Q: A lone tyrosine offers the only aromatic ring in this site on tropomodulin from Rotaria, a surface of strands, loops and helix. The binder is an 85-residue minibinder.

The target is: MYGNKFKDQEAGFIADKLKTNEKIEPQIRNINEIPYTNPQLTQLIKSNINSTGVNFAGKNLNDQDMKIVANELLQVNKTLTRLDLYTNQIGDSGAQYLGEALKTNKSVTLLQLQTNQIGDSGAQYLADALKVNKVS

The starting design is: SEEEVEEAAEKLVEEAKEKGIEILEEAKGDEEEINKRIDEVAEEMFEKAFEIAKNESFEVIRRLPLLLTIGLVELNIYLKKLRKQ

Predicted structure:
Amino acid sequence: MYGNKFKDQEAGFIADKLKTNEKIEPQIRNINEIPYTNPQLTQLIKSNINSTGVNFAGKNLNDQDMKIVANELLQVNKTLTRLDLYTNQIGDSGAQYLGEALKTNKSVTLLQLQTNQIGDSGAQYLADALKVNKVS
Amino acid sequence: SEEEVEEAAEKLVEEAKEKGIEILEEAKGDEEEINKRIDEVAEEMFEKAFEIAKNESFEVIRRLPLLLTIGLVELNIYLKKLRKQ
Repeated sequence: MYGNKFKDQEAGFIADKLKTNEKIEPQIRNINEIPYTNPQLTQLIKSNINSTGVNFAGKNLNDQDMKIVANELLQVNKTLTRLDLYTNQIGDSGAQYLGEALKTNKSVTLLQLQTNQIGDSGAQYLADALKVNKVS
Repeated sequence: SEEEVEEAAEKLVEEAKEKGIEILEEAKGDEEEINKRIDEVAEEMFEKAFEIAKNESFEVIRRLPLLLTIGLVELNIYLKKLRKQ
């Protein structure tokens, strides 16, 4: 049976199938500890690390992808001014990750997030981040 | 002032709201067309925010577009509710 999270994890998927000769959940004990990764997104971030504008719109990105964007781009980059993330599958958790990164990022001024799945809680996380993110 | 920046953002969001409602009426039932046109309205609003801010302080240049981002997210929530009627 395909586990729910197994389909989302490039690295976690195959280890489960290769380890089991017994269904006493050897396939479970290691899979639950494999972190979410998106090597294609990580490579795109690295390719754009010196850019002033990045367009990730329409790439079917989800909340866990926003954790990668927050940690690998927004929290470390000092030159990016425009980030397009519209038309993805970003929800409230993704907005929260982005909001936390925005509390300390001083370079992004144009952030497009429309046509995602952000609800009232996600909008509030972003609003709270902007109250902290002031430039004097 | 901060109040002036917030007011400018609100005016842009209200303009986007009026356009968003027109989009829903004109392209009802075509989700791909609706999303495309909403993204075009958002780009237009950011262009207007830049034009407003470019003659202002650094605080406005940076803050107005970010406030607009939040307003457009909230507008998208509102428009999705209208699509469900």

How should I read the outcomes?

A: Every structure and every effect on binding here is computed, not measured. Each variant makes one change to the binder and is compared with the incumbent, the best design so far.

Q: Choose a label for F to H at position 46: beneficial, detrimental or neutral.

A: Detrimental, by prediction. F46, on the binder's second helix, rests against the target's strand residues L110 and Q112. Histidine reaches both, but its smaller, more polar ring probably covers the leucine less well.

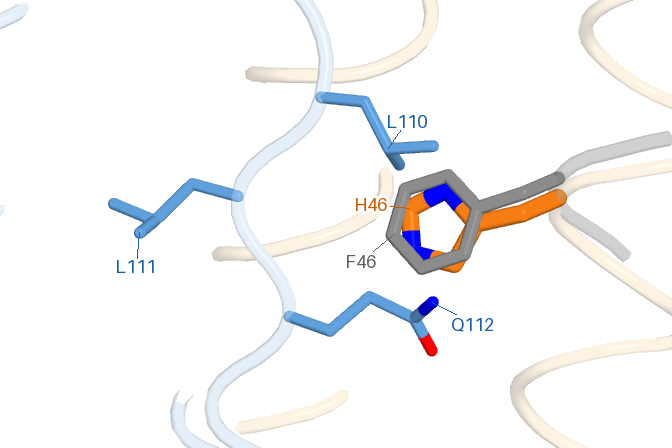
F to H at position 46, with the old side chain gray, the new one orange, and target L110, L111 and Q112 blue. Here and below, any dashes link polar atoms that lie close in one sampled model; a bond that most other predictions lack is treated as absent in the text.

Q: Would R to L at position 63 count as affinity-maturing?

A: No, it sharply erodes predicted affinity. R63, on the binder's third helix, hydrogen-bonds to the target backbone at L130 and N133. Leucine's side chain cannot make such bonds and only leans on target K134.

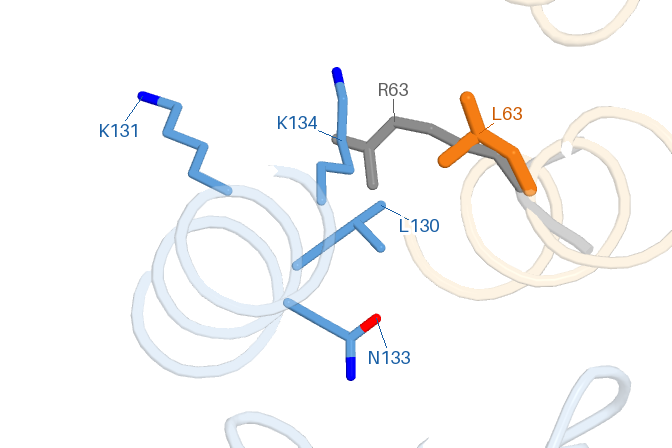
R to L at position 63, with target L130, N133 and K134.

Q: Is E to D at position 43 a help, a hindrance or neither?

A: A major hindrance in the prediction. E43, on the second helix, forms a salt bridge with target R82 and a hydrogen bond with target Q112. Aspartate keeps the charge but may be too short to reach. The variant cannot be placed reliably on the target, so that remains an inference.

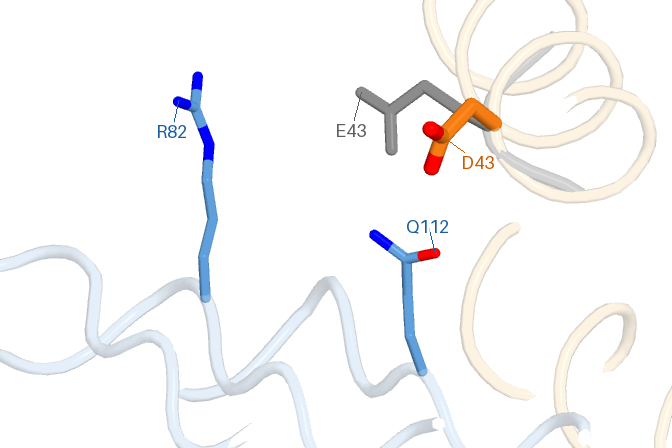
E to D at position 43, with target R82 and Q112.

Q: With E to Y at position 43, is binding stronger or weaker?

A: Weaker, as modelled. Tyrosine finds no lasting contact to replace the salt bridge and hydrogen bond, and nearby binder D39 loses its hold on target Y86 and T87. The position seems to need both glutamate's charge and its reach.

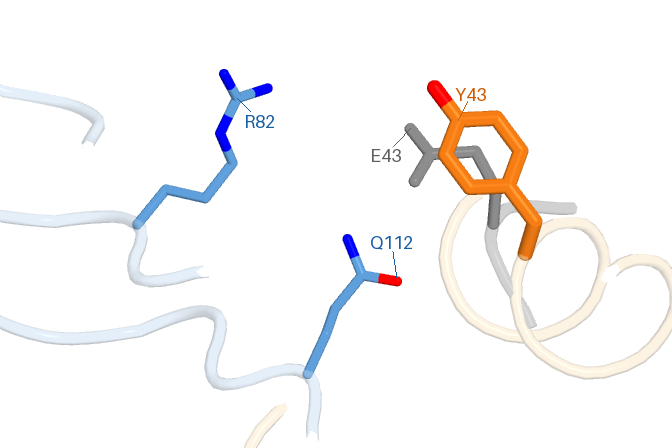
E to Y at position 43, with target R82 and Q112.

Q: Is binding diminished by N to D at position 76?

A: No, it is predicted to be enhanced. On the third helix, asparagine only grazes the target's loop residues T115 and N116, whereas aspartate hydrogen-bonds to the backbone of T115. A carboxylate is a good acceptor for a backbone NH, which may explain the gain. This variant becomes the incumbent.

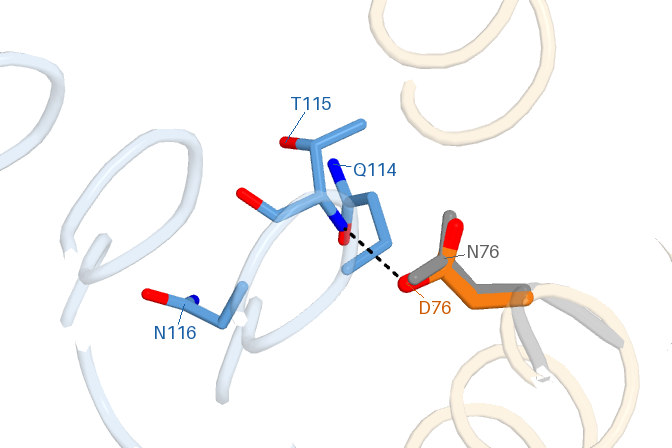
N to D at position 76, with target Q114, T115 and N116.

Q: After L to Y at position 66, does the binder hold on as well as before?

A: No, it is expected to hold far less well. L66, on the third helix, nestles against target T109 and L130. No trustworthy arrangement emerges for the variant; plausibly tyrosine is too bulky or too polar for that space.

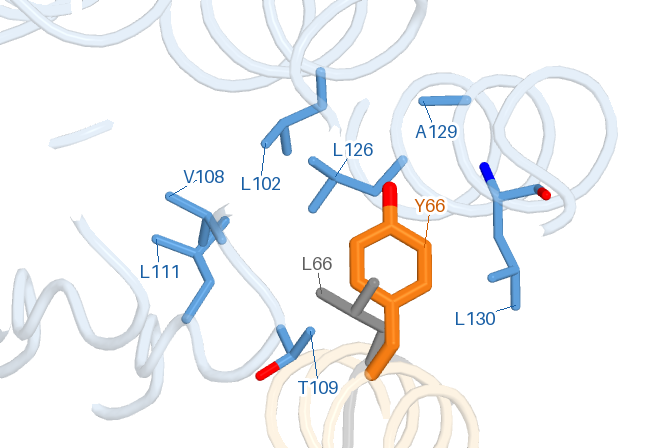
L to Y at position 66, with target T109, L111, L126 and L130.

Q: Which label fits F to G at position 58: beneficial, detrimental or neutral?

A: Neutral, as computed. Neither residue keeps a contact with the target from this spot on the third helix, so the ring appears dispensable at the interface. The incumbent keeps F58.

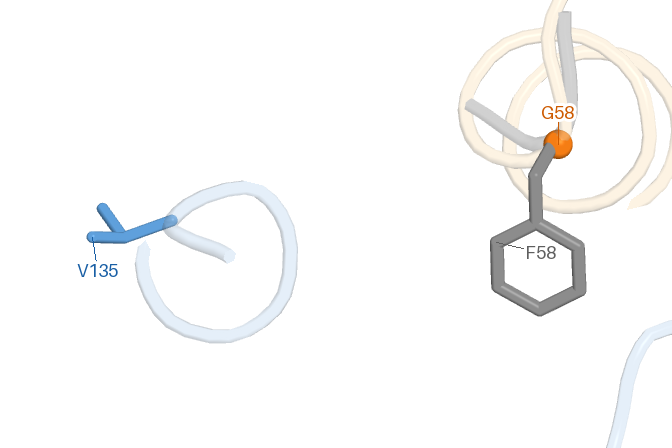
F to G at position 58, with target V135.

Q: Does I to A at position 38 mature affinity?

A: No, predicted affinity falls steeply. I38, on the second helix, presses against target T115. Alanine hardly reaches it, and binder D39 also loses its close packing there. The larger hydrophobic side chain probably helps seat the helix against this loop.

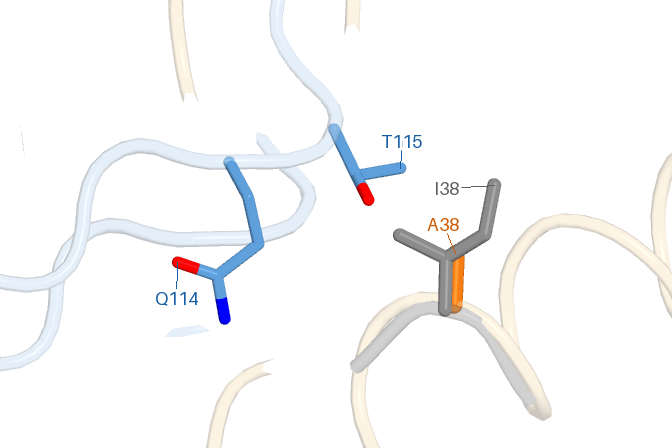
I to A at position 38, with target Q114 and T115.

Q: What is your verdict on D to L at position 76: help, hindrance or neither?

A: A severe hindrance to modelled binding. Leucine's side chain cannot supply aspartate's hydrogen bond to the backbone of target T115. The variant's placement is uncertain, but the result fits a need for a polar acceptor here.

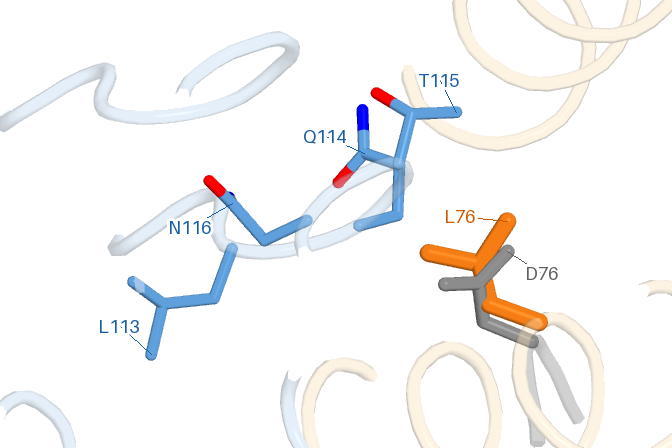
D to L at position 76, laid onto the earlier design's pose, with target Q114, T115 and N116.

Q: Pick the word for binding after I to W at position 70: stronger or weaker?

A: Neither; the predictions are about equal. I70, on the third helix, meets L126, A127 and L130 of the target helix. Tryptophan gives up L130 but adds contact and a backbone hydrogen bond with target A123. Binder E74 also reaches A123, yet comes near the like charge of target D120. Gains and losses may cancel, and I70 stays.

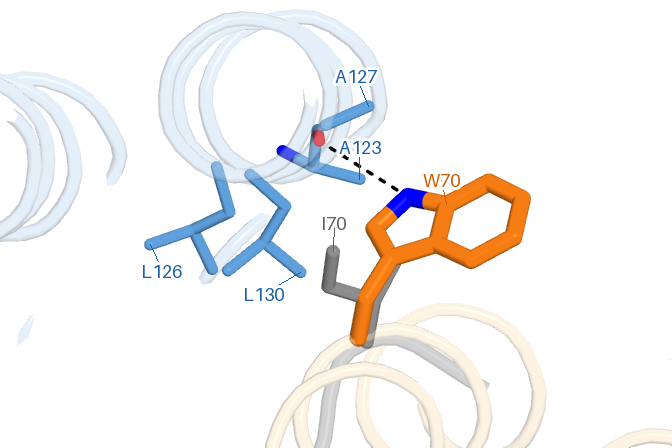
I to W at position 70, with target A123, L126, A127 and L130.

Q: Does L to N at position 66 diminish binding?

A: Yes, greatly, by prediction. Asparagine still touches target L130 but loses T109. Binder R63 also loses its bond to the L130 backbone, and binder T69 its contact with target L113. Together with the tyrosine result, this suggests a need for a hydrophobic side chain of moderate size.

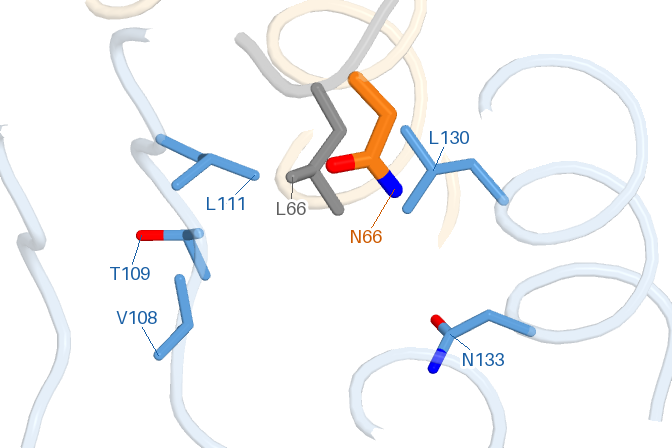
L to N at position 66, with target T109, L111 and L130.

Q: With F to L at position 46, does the binder keep its grip?

A: No, its computed grip is much poorer. Leucine still meets target L110 and Q112, but binder I38 and D39 lose packing against target T115, as does binder T69 against target L113. The phenyl ring may help set how both helices sit.

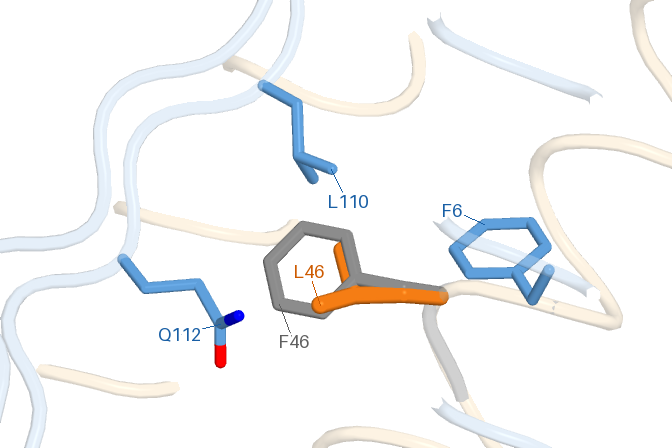
F to L at position 46, the old binder laid onto the new pose, with target F6, L110 and Q112.

Q: Is V to L at position 73 beneficial, detrimental or neutral?

A: Strongly detrimental, as modelled. V73, on the third helix, fits among target L113, I118 and A123. Leucine loses L113, as does binder T69, while binder I38 and D39 lose packing against target T115. The extra carbon may prop the surfaces apart.

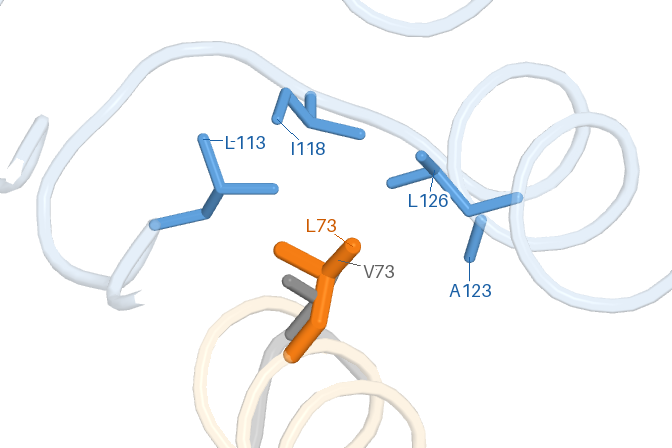
V to L at position 73, with target L113, I118 and A123.

Q: Would D to N at position 39 be an affinity-maturing change?

A: Yes, it matures predicted affinity. On the second helix, both residues touch the target's tyrosine, Y86, and hydrogen-bond to its T87, Q114 and T115. Asparagine even loses the packing against T115, so the contacts do not explain the gain. Perhaps a neutral amide is easier to bury among uncharged partners. This variant, which also carries D76, becomes the incumbent.

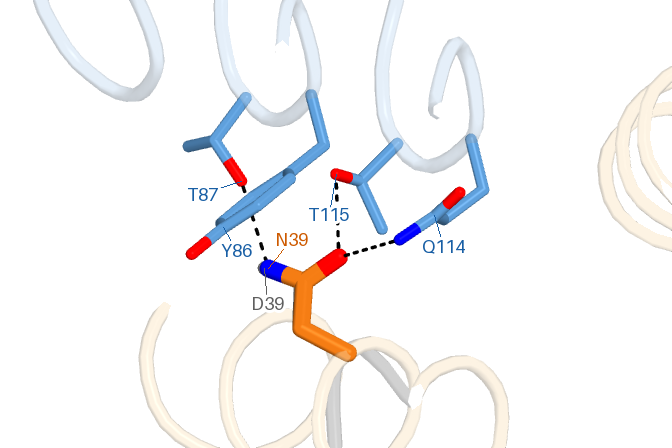
D to N at position 39, with target Y86, T87, Q114 and T115.

Q: Does T to I at position 69 help, hinder or do neither?

A: It hinders predicted binding badly. T69, on the third helix, lies against target L111 and L113 and hydrogen-bonds to the L111 backbone. Isoleucine keeps only the packing with L111. Binder F50 gains contact with target L110, but binder L67 and V73 lose target L130 and L113, respectively. Threonine's hydroxyl likely satisfies an exposed backbone group on the strand.

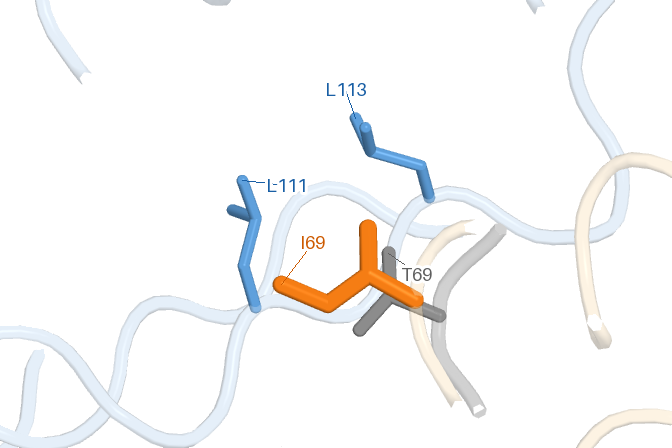
T to I at position 69, with target L111 and L113.

Q: On the incumbent with N39, does F to L at position 46 make binding stronger or weaker?

A: Weaker, by prediction. Leucine touches target L110 and Q112 as phenylalanine does, and this time nothing is lost elsewhere. The contacts leave the drop unexplained, though a flat ring may simply cover this patch better.

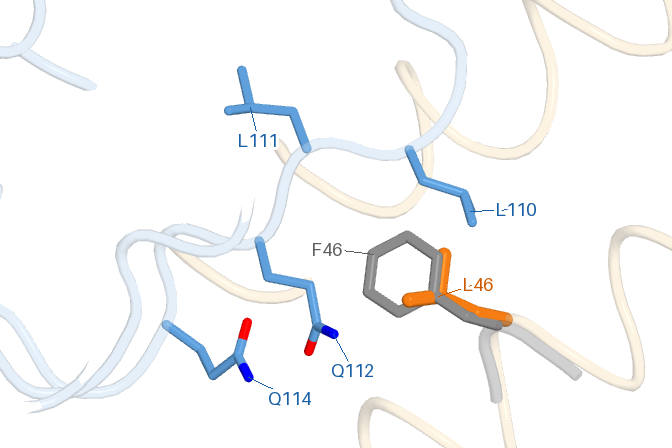
F to L at position 46, with target L110, L111, Q112 and Q114.

Q: Is binding diminished with E to K at position 18?

A: No, modelled binding is essentially undiminished. This position on the first helix has no stable target contact with either charge. Binder R63 loses its contact with target K134 at no evident cost. The change is not kept.

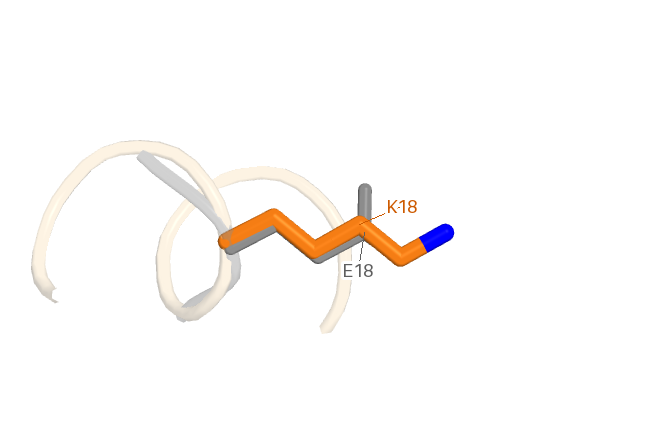
E to K at position 18, with no target residue near enough to draw.

Q: Does the variant with E to Q at position 59 still hold on as well?

A: Yes, about as well, as computed. E59, on the third helix, only brushes target K134, and glutamine has no settled partner. Binder R62 regains a hydrogen bond it makes in the starting design, to the backbone of target V108, without clear benefit. The incumbent stands.

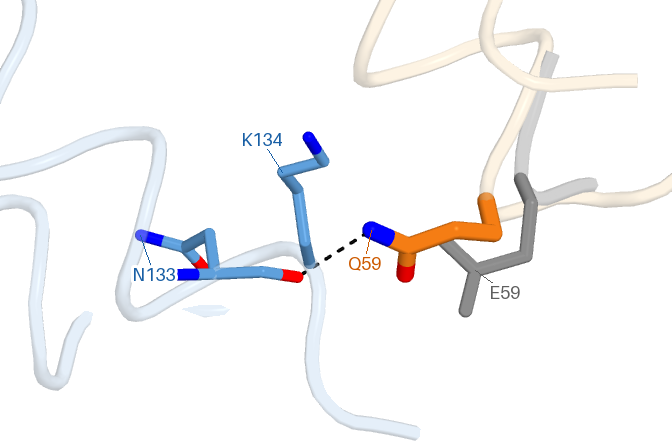
E to Q at position 59, with target N133 and K134.

Q: Which design is best overall?

A: The one combining N to D at position 76 with D to N at position 39. It is predicted to be far better than the start, and its interface is modelled with confidence.

Its sequence is: SEEEVEEAAEKLVEEAKEKGIEILEEAKGDEEEINKRINEVAEEMFEKAFEIAKNESFEVIRRLPLLLTIGLVELDIYLKKLRKQ

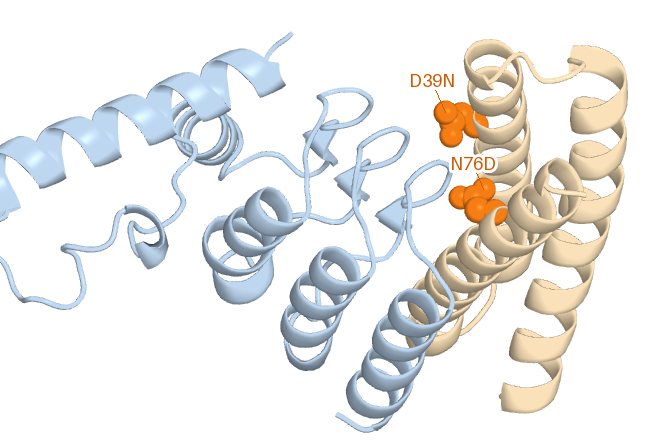
The final complex, with the target pale blue, the binder pale orange, and side chains that differ from the start as orange spheres.

Q: What does this target want from a binder?

A: The predictions favor two helices with different jobs. The binder's second helix meets a largely polar patch, with isoleucine at 38 against target T115, a neutral amide at 39, glutamate at 43 reaching target R82, and phenylalanine at 46 over target L110 and Q112.

On the third helix, they favor closely fitted hydrophobic side chains, leucine at 66 and valine at 73, alongside groups that bond to the target backbone, threonine at 69 and aspartate at 76. Arginine is preferred to leucine at 63, although its starting backbone bonds are absent from the final model. Binder R62, I77 and K80 also contact the target, but no variant tests them.

Position 70 tolerates tryptophan, and the changes at 18, 58 and 59 matter little. The predictions argue against shrinking 38, shortening or neutralizing 43, putting histidine or leucine at 46, enlarging 66 or 73, making 66 polar, or trading the polar groups at 63, 69 and 76 for plain hydrocarbon.